# Design review: a minibinder for a DUF433 protein

The target was a DUF433 domain-containing protein from Cyanophyceae.

Target sequence: MTFITDTPVTWQYLDIDAQNQATIANSRVSVAQLIQEKHAHGWSPEELHFQHPEISLAAIYSALSYYYTYQHQIDAQIAQEQEKIQNLQADLITMRVGHHTADFQQMLQQKRQQQPG

Starting binder sequence: SERRIRAIRKFLAYYDKNPDFFFFEFVKQQIKKRGKGHKTSAREVRRAKLEFRQWIKELIELL

In silico complex, binder last:
Amino acid sequence: MTFITDTPVTWQYLDIDAQNQATIANSRVSVAQLIQEKHAHGWSPEELHFQHPEISLAAIYSALSYYYTYQHQIDAQIAQEQEKIQNLQADLITMRVGHHTADFQQMLQQKRQQQPG
Amino acid sequence: SERRIRAIRKFLAYYDKNPDFFFFEFVKQQIKKRGKGHKTSAREVRRAKLEFRQWIKELIELL
């Protein structure tokens, strides 16, 4: 719910669309992507900045603040993107497409066993 | 076959929209093979990016 009284919430450095999907202003990098990178690589906000030098540290901290404010929604968005990618990869594996697909097959089998049905 | 070409095109179209997200999923798989809560170094990231780009080139060559 939005407060319109004396303490409005704004998200500097973020472009937020009608579906509450947040992207770093003047960039193609989304908040969801930064969160996934941070968690998967064990990176600090400073390391995220070094990996994305076009994104200021201030913008990174704004993205983190936005994430923790809407964490359940953003975690659901991340899971939906992961499922889409897994389905696309599974189609290639089923049709035996691609050099070195054995690693992707192993990854998909592990993901299906880890995901709740 | 037509199913294979269609699947490759669909994958590559989605990859073009989300290239870093696909790379992230590839890196997660490589880290899982090592079996640890491993912090990824810059050297490992560069090597994995080169490997991933080679895999994408191989898919494109199948078209």

All structures were modelled, and every effect on binding was predicted from them rather than measured.

## Round 1

The binder received A7->V, K28->Q and L59->F. A7 had rested on target M95 and K28 on target A40, while L59 had grazed target L92, V97 and G98. Together, the substitutions compromised predicted affinity, and the starting design remained the baseline. The variant could not be placed reliably, so its contacts offered no explanation.

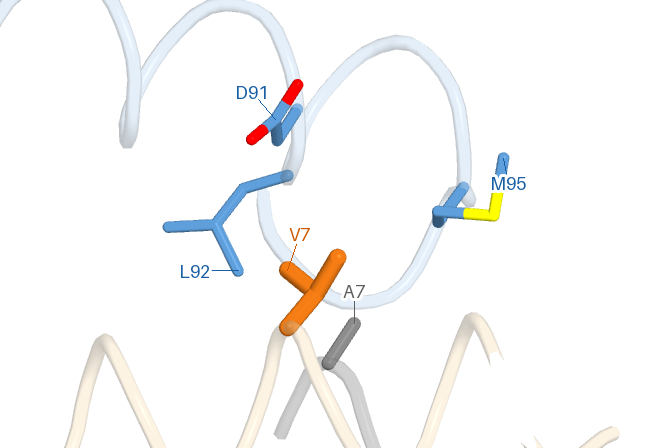
Binder A7->V (old side chain gray, new orange) with target D91, L92 and M95 (blue). These views use one predicted model apiece and draw its polar contacts as dashes; the discussion ignores those that don't recur across predictions.

## Round 2

F24->L changed a helix 2 residue lying against target Q36, E37 and A40, and W55->Y a helix 3 residue against target H100 and F104. With both applied, binding was predicted to go up, and this became the baseline. L24 met target Q33, Q36 and E37, Y55 met target G98, and binder F21 reached target I78. Smaller side chains may have fitted better, though neither was tested alone.

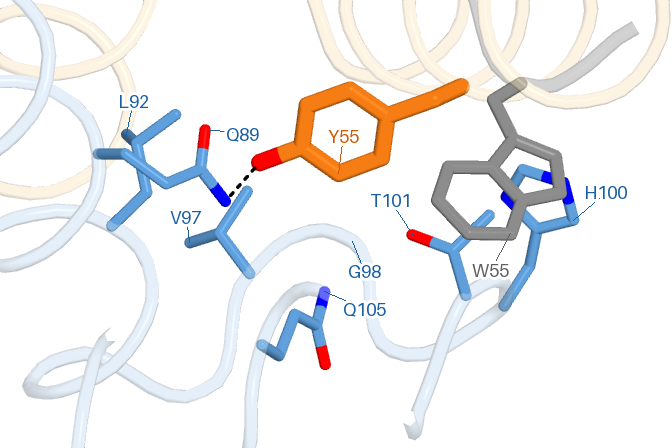
Binder W55->Y with target V97, G98 and H100.

## Round 3

A7->S and Y14->L both fell in helix 1. A7 had touched target M95, while Y14 had hydrogen-bonded to target E81 and lain along K84, I85 and L88. By the model's reckoning, the variant bound more weakly than the baseline and was dropped. No dependable pose emerged to show why.

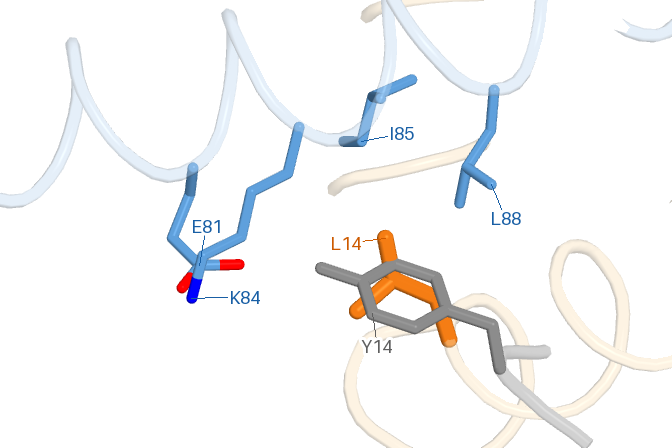
Binder Y14->L with target E81, K84, I85 and L88.

## Round 4

This round combined F11->Y, F22->V and K28->I. F11 had contacted target L88, Q89 and L92, F22 had touched target I85, and K28 had only brushed target Q36, A40 and Q82. The variant was a far stronger predicted binder and became the baseline.

The pose shifted, leaving Y11 against target I85, L88 and L92, V22 on target I85, and I28 on target A40. Binder R4 reached target M107, and binder F26 and Q30 engaged target H99, the latter by a hydrogen bond. Binder A7, K10 and F21 each gave up a contact. Better nonpolar fit plausibly helped, but no single substitution could be credited.

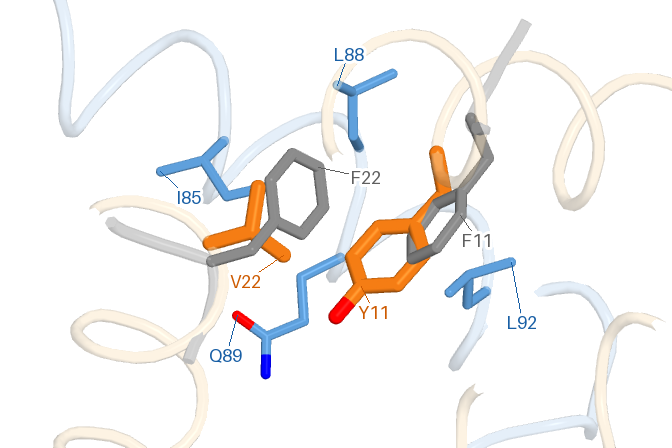
Binder F11->Y and F22->V with target I85, L88, Q89 and L92.

## Round 5

H38->Q altered a loop residue skimming target A40 and H41. E61->D shortened a helix 3 residue that had touched target L108 and formed a salt bridge with target R112. The pair severely compromised computed affinity and was discarded. Q38 stayed marginal and D61 held no steady contact, suggesting that aspartate kept the charge but lacked the reach.

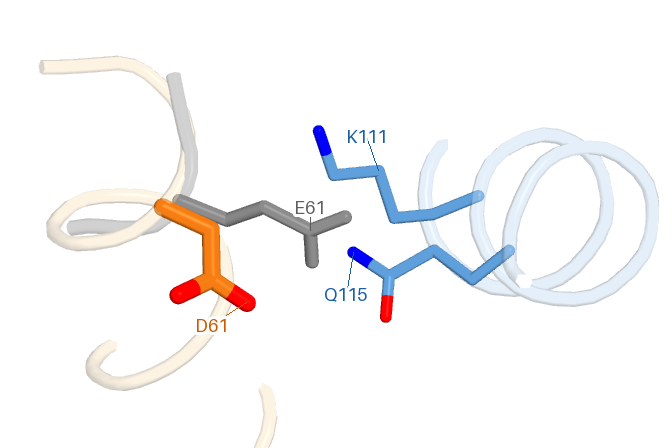
Binder E61->D with target K111 and Q115, the old binder laid onto the new pose.

## Round 6

The substitutions were Y14->E, K39->R and R47->K. Y14 had covered target K84, I85 and L88, K39 had paired with target E47, and R47 had no steady partner. Modelled binding went down, so the baseline stood. R39 kept the salt bridge. E14 formed one with target K84, but left I85 and sat near E81, where like-charge repulsion may have offset the gain.

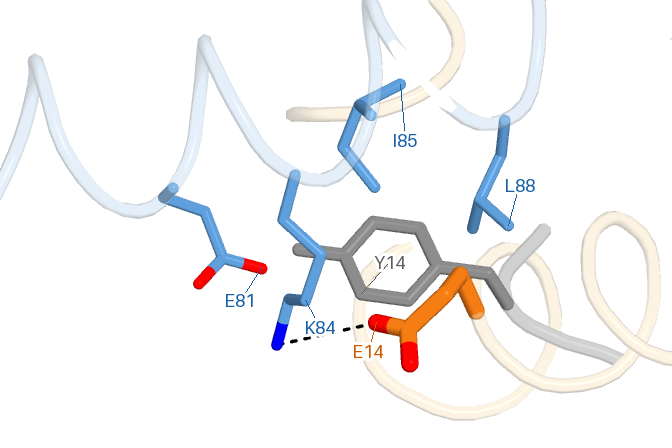
Binder Y14->E with target E81, K84, I85 and L88.

## Round 7

F21->S replaced a helix 2 ring lying against target Q33, Q36 and E81, and K39->R again changed the partner of target E47. The model rated the variant weaker, and it was set aside. R39 kept its bridge and added a hydrogen bond to the target G42 backbone. S21 retained only target E81, making the lost ring the likelier cause.

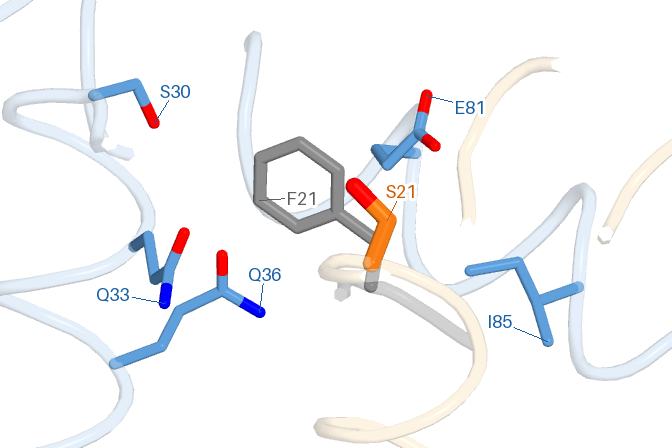
Binder F21->S with target Q33, Q36 and E81.

## Round 8

R3->E reversed a charge at the fringe of target M95, and E58->N neutralized a residue resting on target F104 and L108. The variant was about level with the baseline in predicted binding and was not adopted. E3 settled onto target M95, and N58 kept both neighbours, suggesting that position 58 did not require a negative charge.

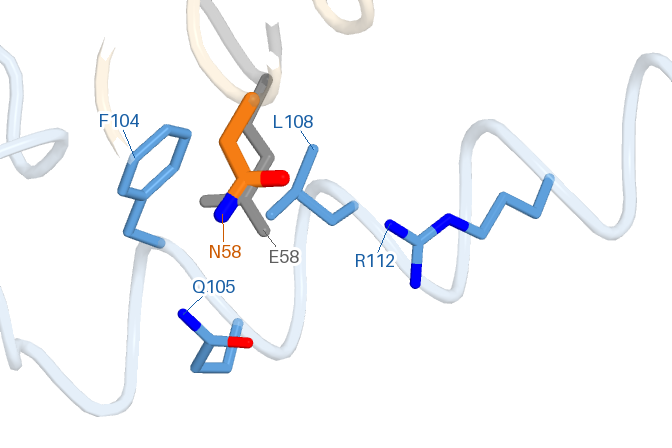
Binder E58->N with target F104 and L108.

## Round 9

Y11->I, F21->L and E61->Q came together. Y11 had spanned target I85, L88 and L92; F21 had met target Q33, Q36 and E81; E61 had engaged target L108 and R112. Predicted affinity suffered greatly, and the baseline was kept. I11 lost target I85, L21 kept only target Q33, and Q61 lost the salt bridge. Losses on all three helices probably added up.

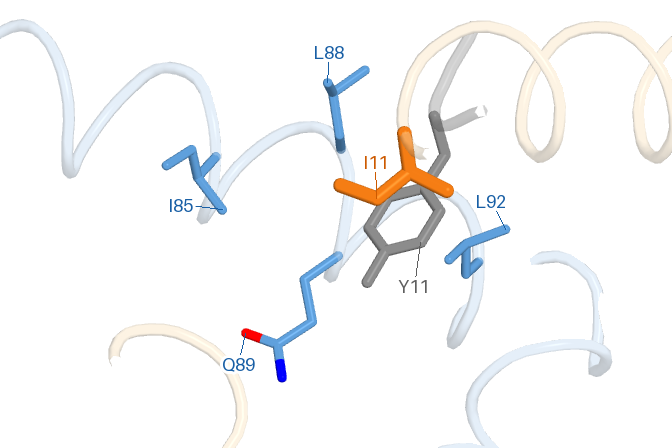
Binder Y11->I with target I85, L88 and L92.

## Round 10

Y14->W enlarged the ring on target K84, I85 and L88, and K33->L changed a residue scarcely reaching target H99. With these applied, binding was expected to fall, and neither was kept. W14 traded target L88 for E81, and L33 had no steady contact. The bulkier ring may have fitted this helical face less well.

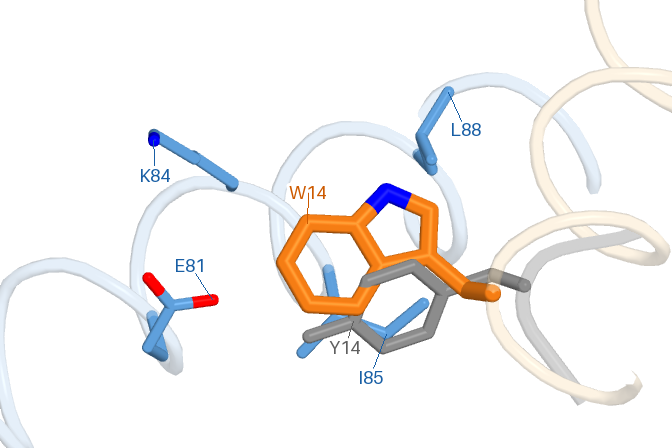
Binder Y14->W with target E81, K84, I85 and L88.

## Round 11

Helix 3 received E58->T, L59->F and L62->F. All three old residues had touched target F104, with E58 also on target L108, L59 on target V97, and L62 on target M107, L108 and K111. By the model's estimate the variant was weaker, and it was dropped. T58 kept its partners and F59 added target L92 and G98, but binder Y55 lost its hold on target V97 and F104. The new rings may have crowded it out.

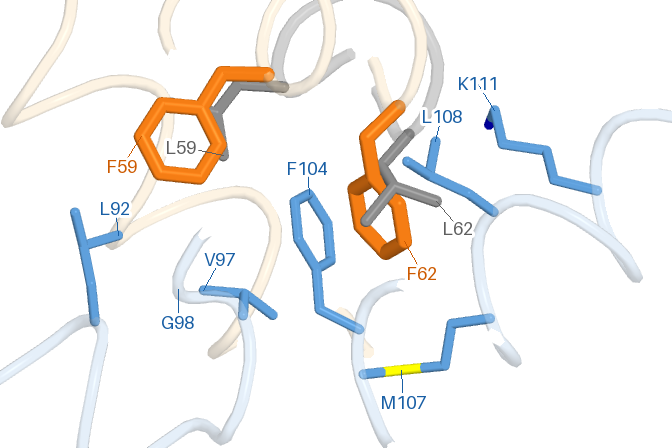
Binder L62->F and L59->F with target V97, F104, M107 and L108.

## Round 12

D20->A changed a neighbour of target Q33. T40->K changed a loop residue that had hydrogen-bonded to target H41, including backbone to backbone, and to target W43. The pair sharply reduced predicted affinity and was rejected. A20 still touched target Q33. K40 bonded instead to the target A40 backbone, and binder K39 lost its salt bridge, so disruption of the loop was the likely cost.

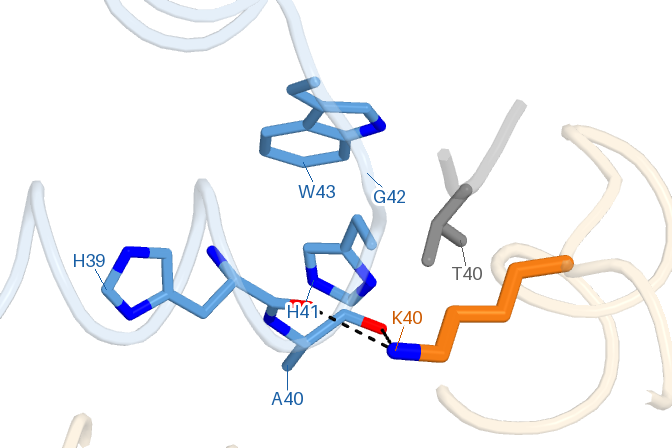
Binder T40->K with target A40, H41 and W43.

## Round 13

F26->W enlarged the ring against target H99, and A42->H a helix 3 residue just reaching target Q51. Computed binding went down, leaving the baseline in place. H42 found target F50, but W26 only grazed target Q89 and H99, and binder Y55 and L59 lost contacts with target V97. The extra bulk may have unseated helix 3.

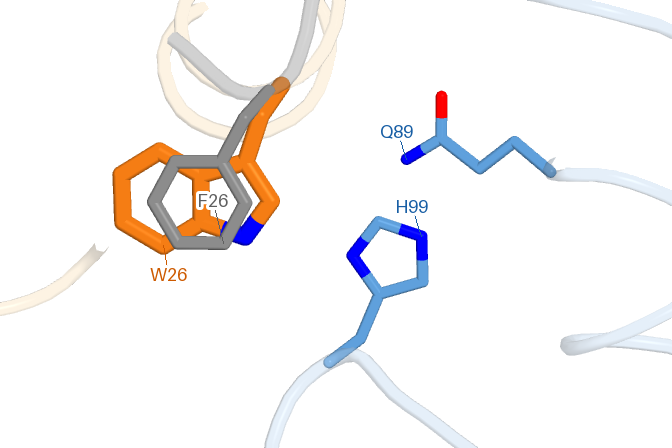
Binder F26->W with target Q89 and H99.

## Round 14

This round introduced Y11->R, F21->M and I31->V. Y11 had lain on target I85, L88 and L92, F21 on target Q33, Q36 and E81, and I31 at the edge of target A40. The model judged the variant far weaker, and it was discarded. Burying a charge in a nonpolar patch was a plausible penalty, but no reliable pose was available to confirm it.

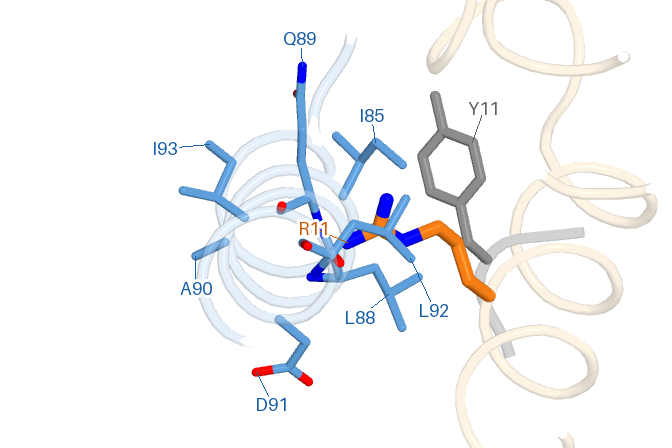
Binder Y11->R with target I85, L88 and L92, the variant laid onto the earlier design's pose.

## Round 15

The binder received A7->P, K33->R and E58->K. A7 had touched target D91, K33 had brushed target H99, and E58 had leaned on target F104 and L108. The variant was a far weaker predicted binder and was not kept. In a shifted pose, P7 added target M95, while R33 and K58 had no steady partners. Proline may have distorted helix 1, and target K111 and R112 may have repelled the lysine.

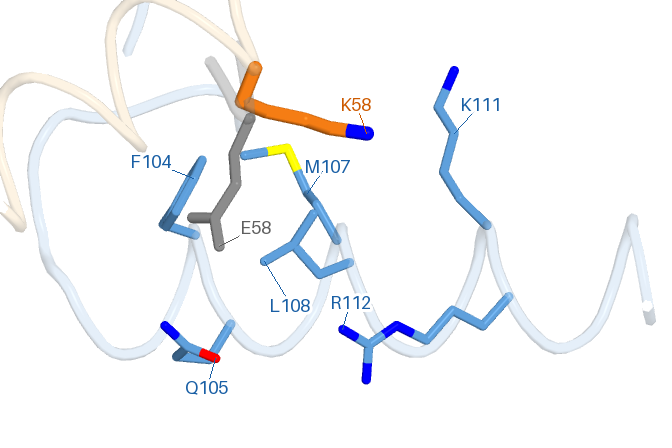
Binder E58->K with target F104, L108, K111 and R112.

## Round 16

F21->A and E25->S trimmed helix 2. F21 had contacted target Q33, Q36 and E81, while E25 had touched target I85 and hydrogen-bonded to target Q86. The substitutions lowered modelled affinity and were dropped. S25 bonded to target Q82 instead, and A21 kept only target E81, as serine had, again suggesting that position 21 needed bulk.

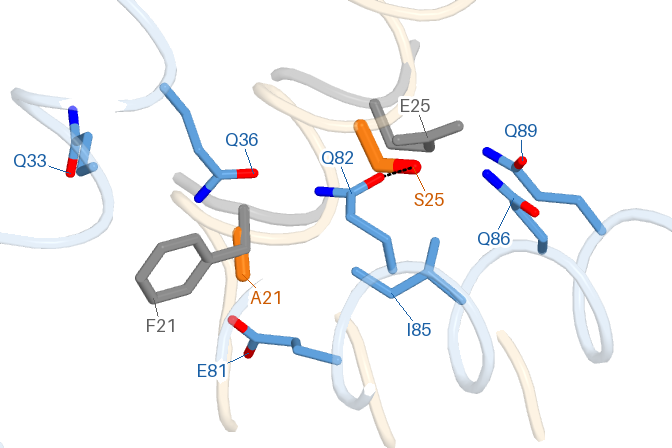
Binder E25->S and F21->A with target Q33, Q36, E81, Q82 and Q86.

## Round 17

I28->L, Q30->A and K39->E changed the respective partners of target A40, H99 and E47. With all three applied, predicted binding fell steeply, and the baseline stood. L28 still met target A40, but A30 lost the hydrogen bond and E39 the salt bridge. These polar losses, possibly with repulsion from target E47, were the likeliest explanation.

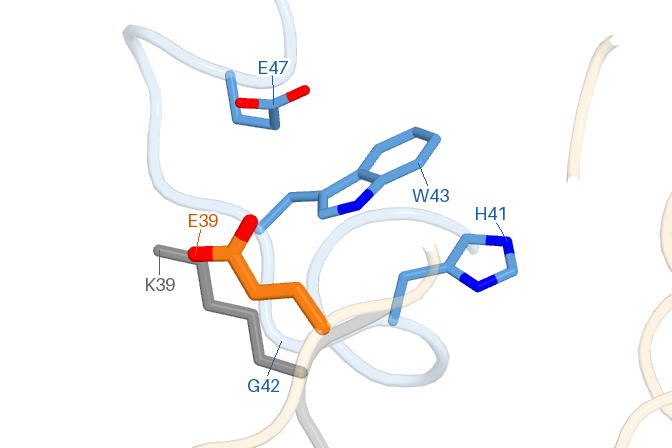
Binder K39->E with target H41, G42 and E47.

## Round 18

A42->Y enlarged a residue lightly touching target Q51. Y55->F removed the hydroxyl from a residue that had hydrogen-bonded to the target V97 backbone and lain against target G98, H99 and F104. By the model's reckoning the variant was weaker, and it was not adopted. Y42 gained target F50 and Q51, but F55 merely skimmed target L92, suggesting that the hydroxyl had held the ring in place.

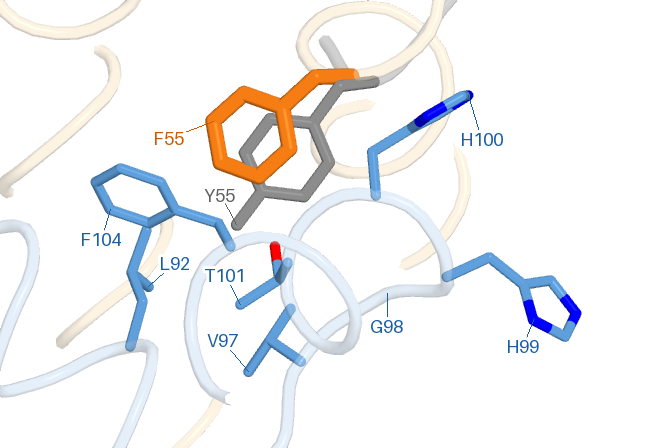
Binder Y55->F with target L92, V97, G98, H99 and F104.

## The final design and what the target favored

The best design came from round 4 and carried F11->Y, F22->V, F24->L, K28->I and W55->Y. It was predicted to bind far better than the start, with a confidently modelled interface.

Final binder sequence: SERRIRAIRKYLAYYDKNPDFVFLEFVIQQIKKRGKGHKTSAREVRRAKLEFRQYIKELIELL

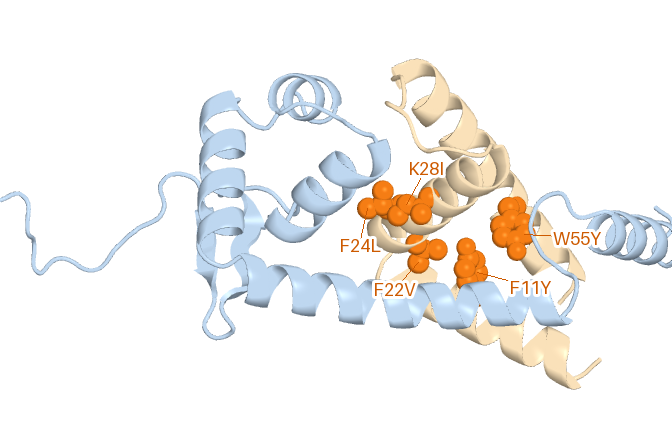
The final complex, with the target pale blue, the binder pale orange and side chains that differ from the start as orange spheres.

Because every round combined substitutions, preferences at single positions remained inferences. The predictions favored tyrosines at binder 11 and 14 along the target's K84 to L92 helical face, and phenylalanine at 21 against target Q33, Q36 and E81. Aliphatic side chains suited binder 22, 24 and 28, as did leucines at 59 and 62 around target F104.

They also favored specific polar partners: binder K39 and E61 for salt bridges with target E47 and R112, binder T40 for target H41 and W43, binder Q30 for target H99, and binder Y55 for the target V97 backbone.

The predictions argued against shrinking binder 21, charging 11 or 14, shortening or neutralizing 61, reversing the charge at 39 or 58, and placing lysine at 40 or proline at 7. Larger rings at 14, 26, 42, 59 or 62 appeared only in variants predicted to be weaker, even where they made new contacts.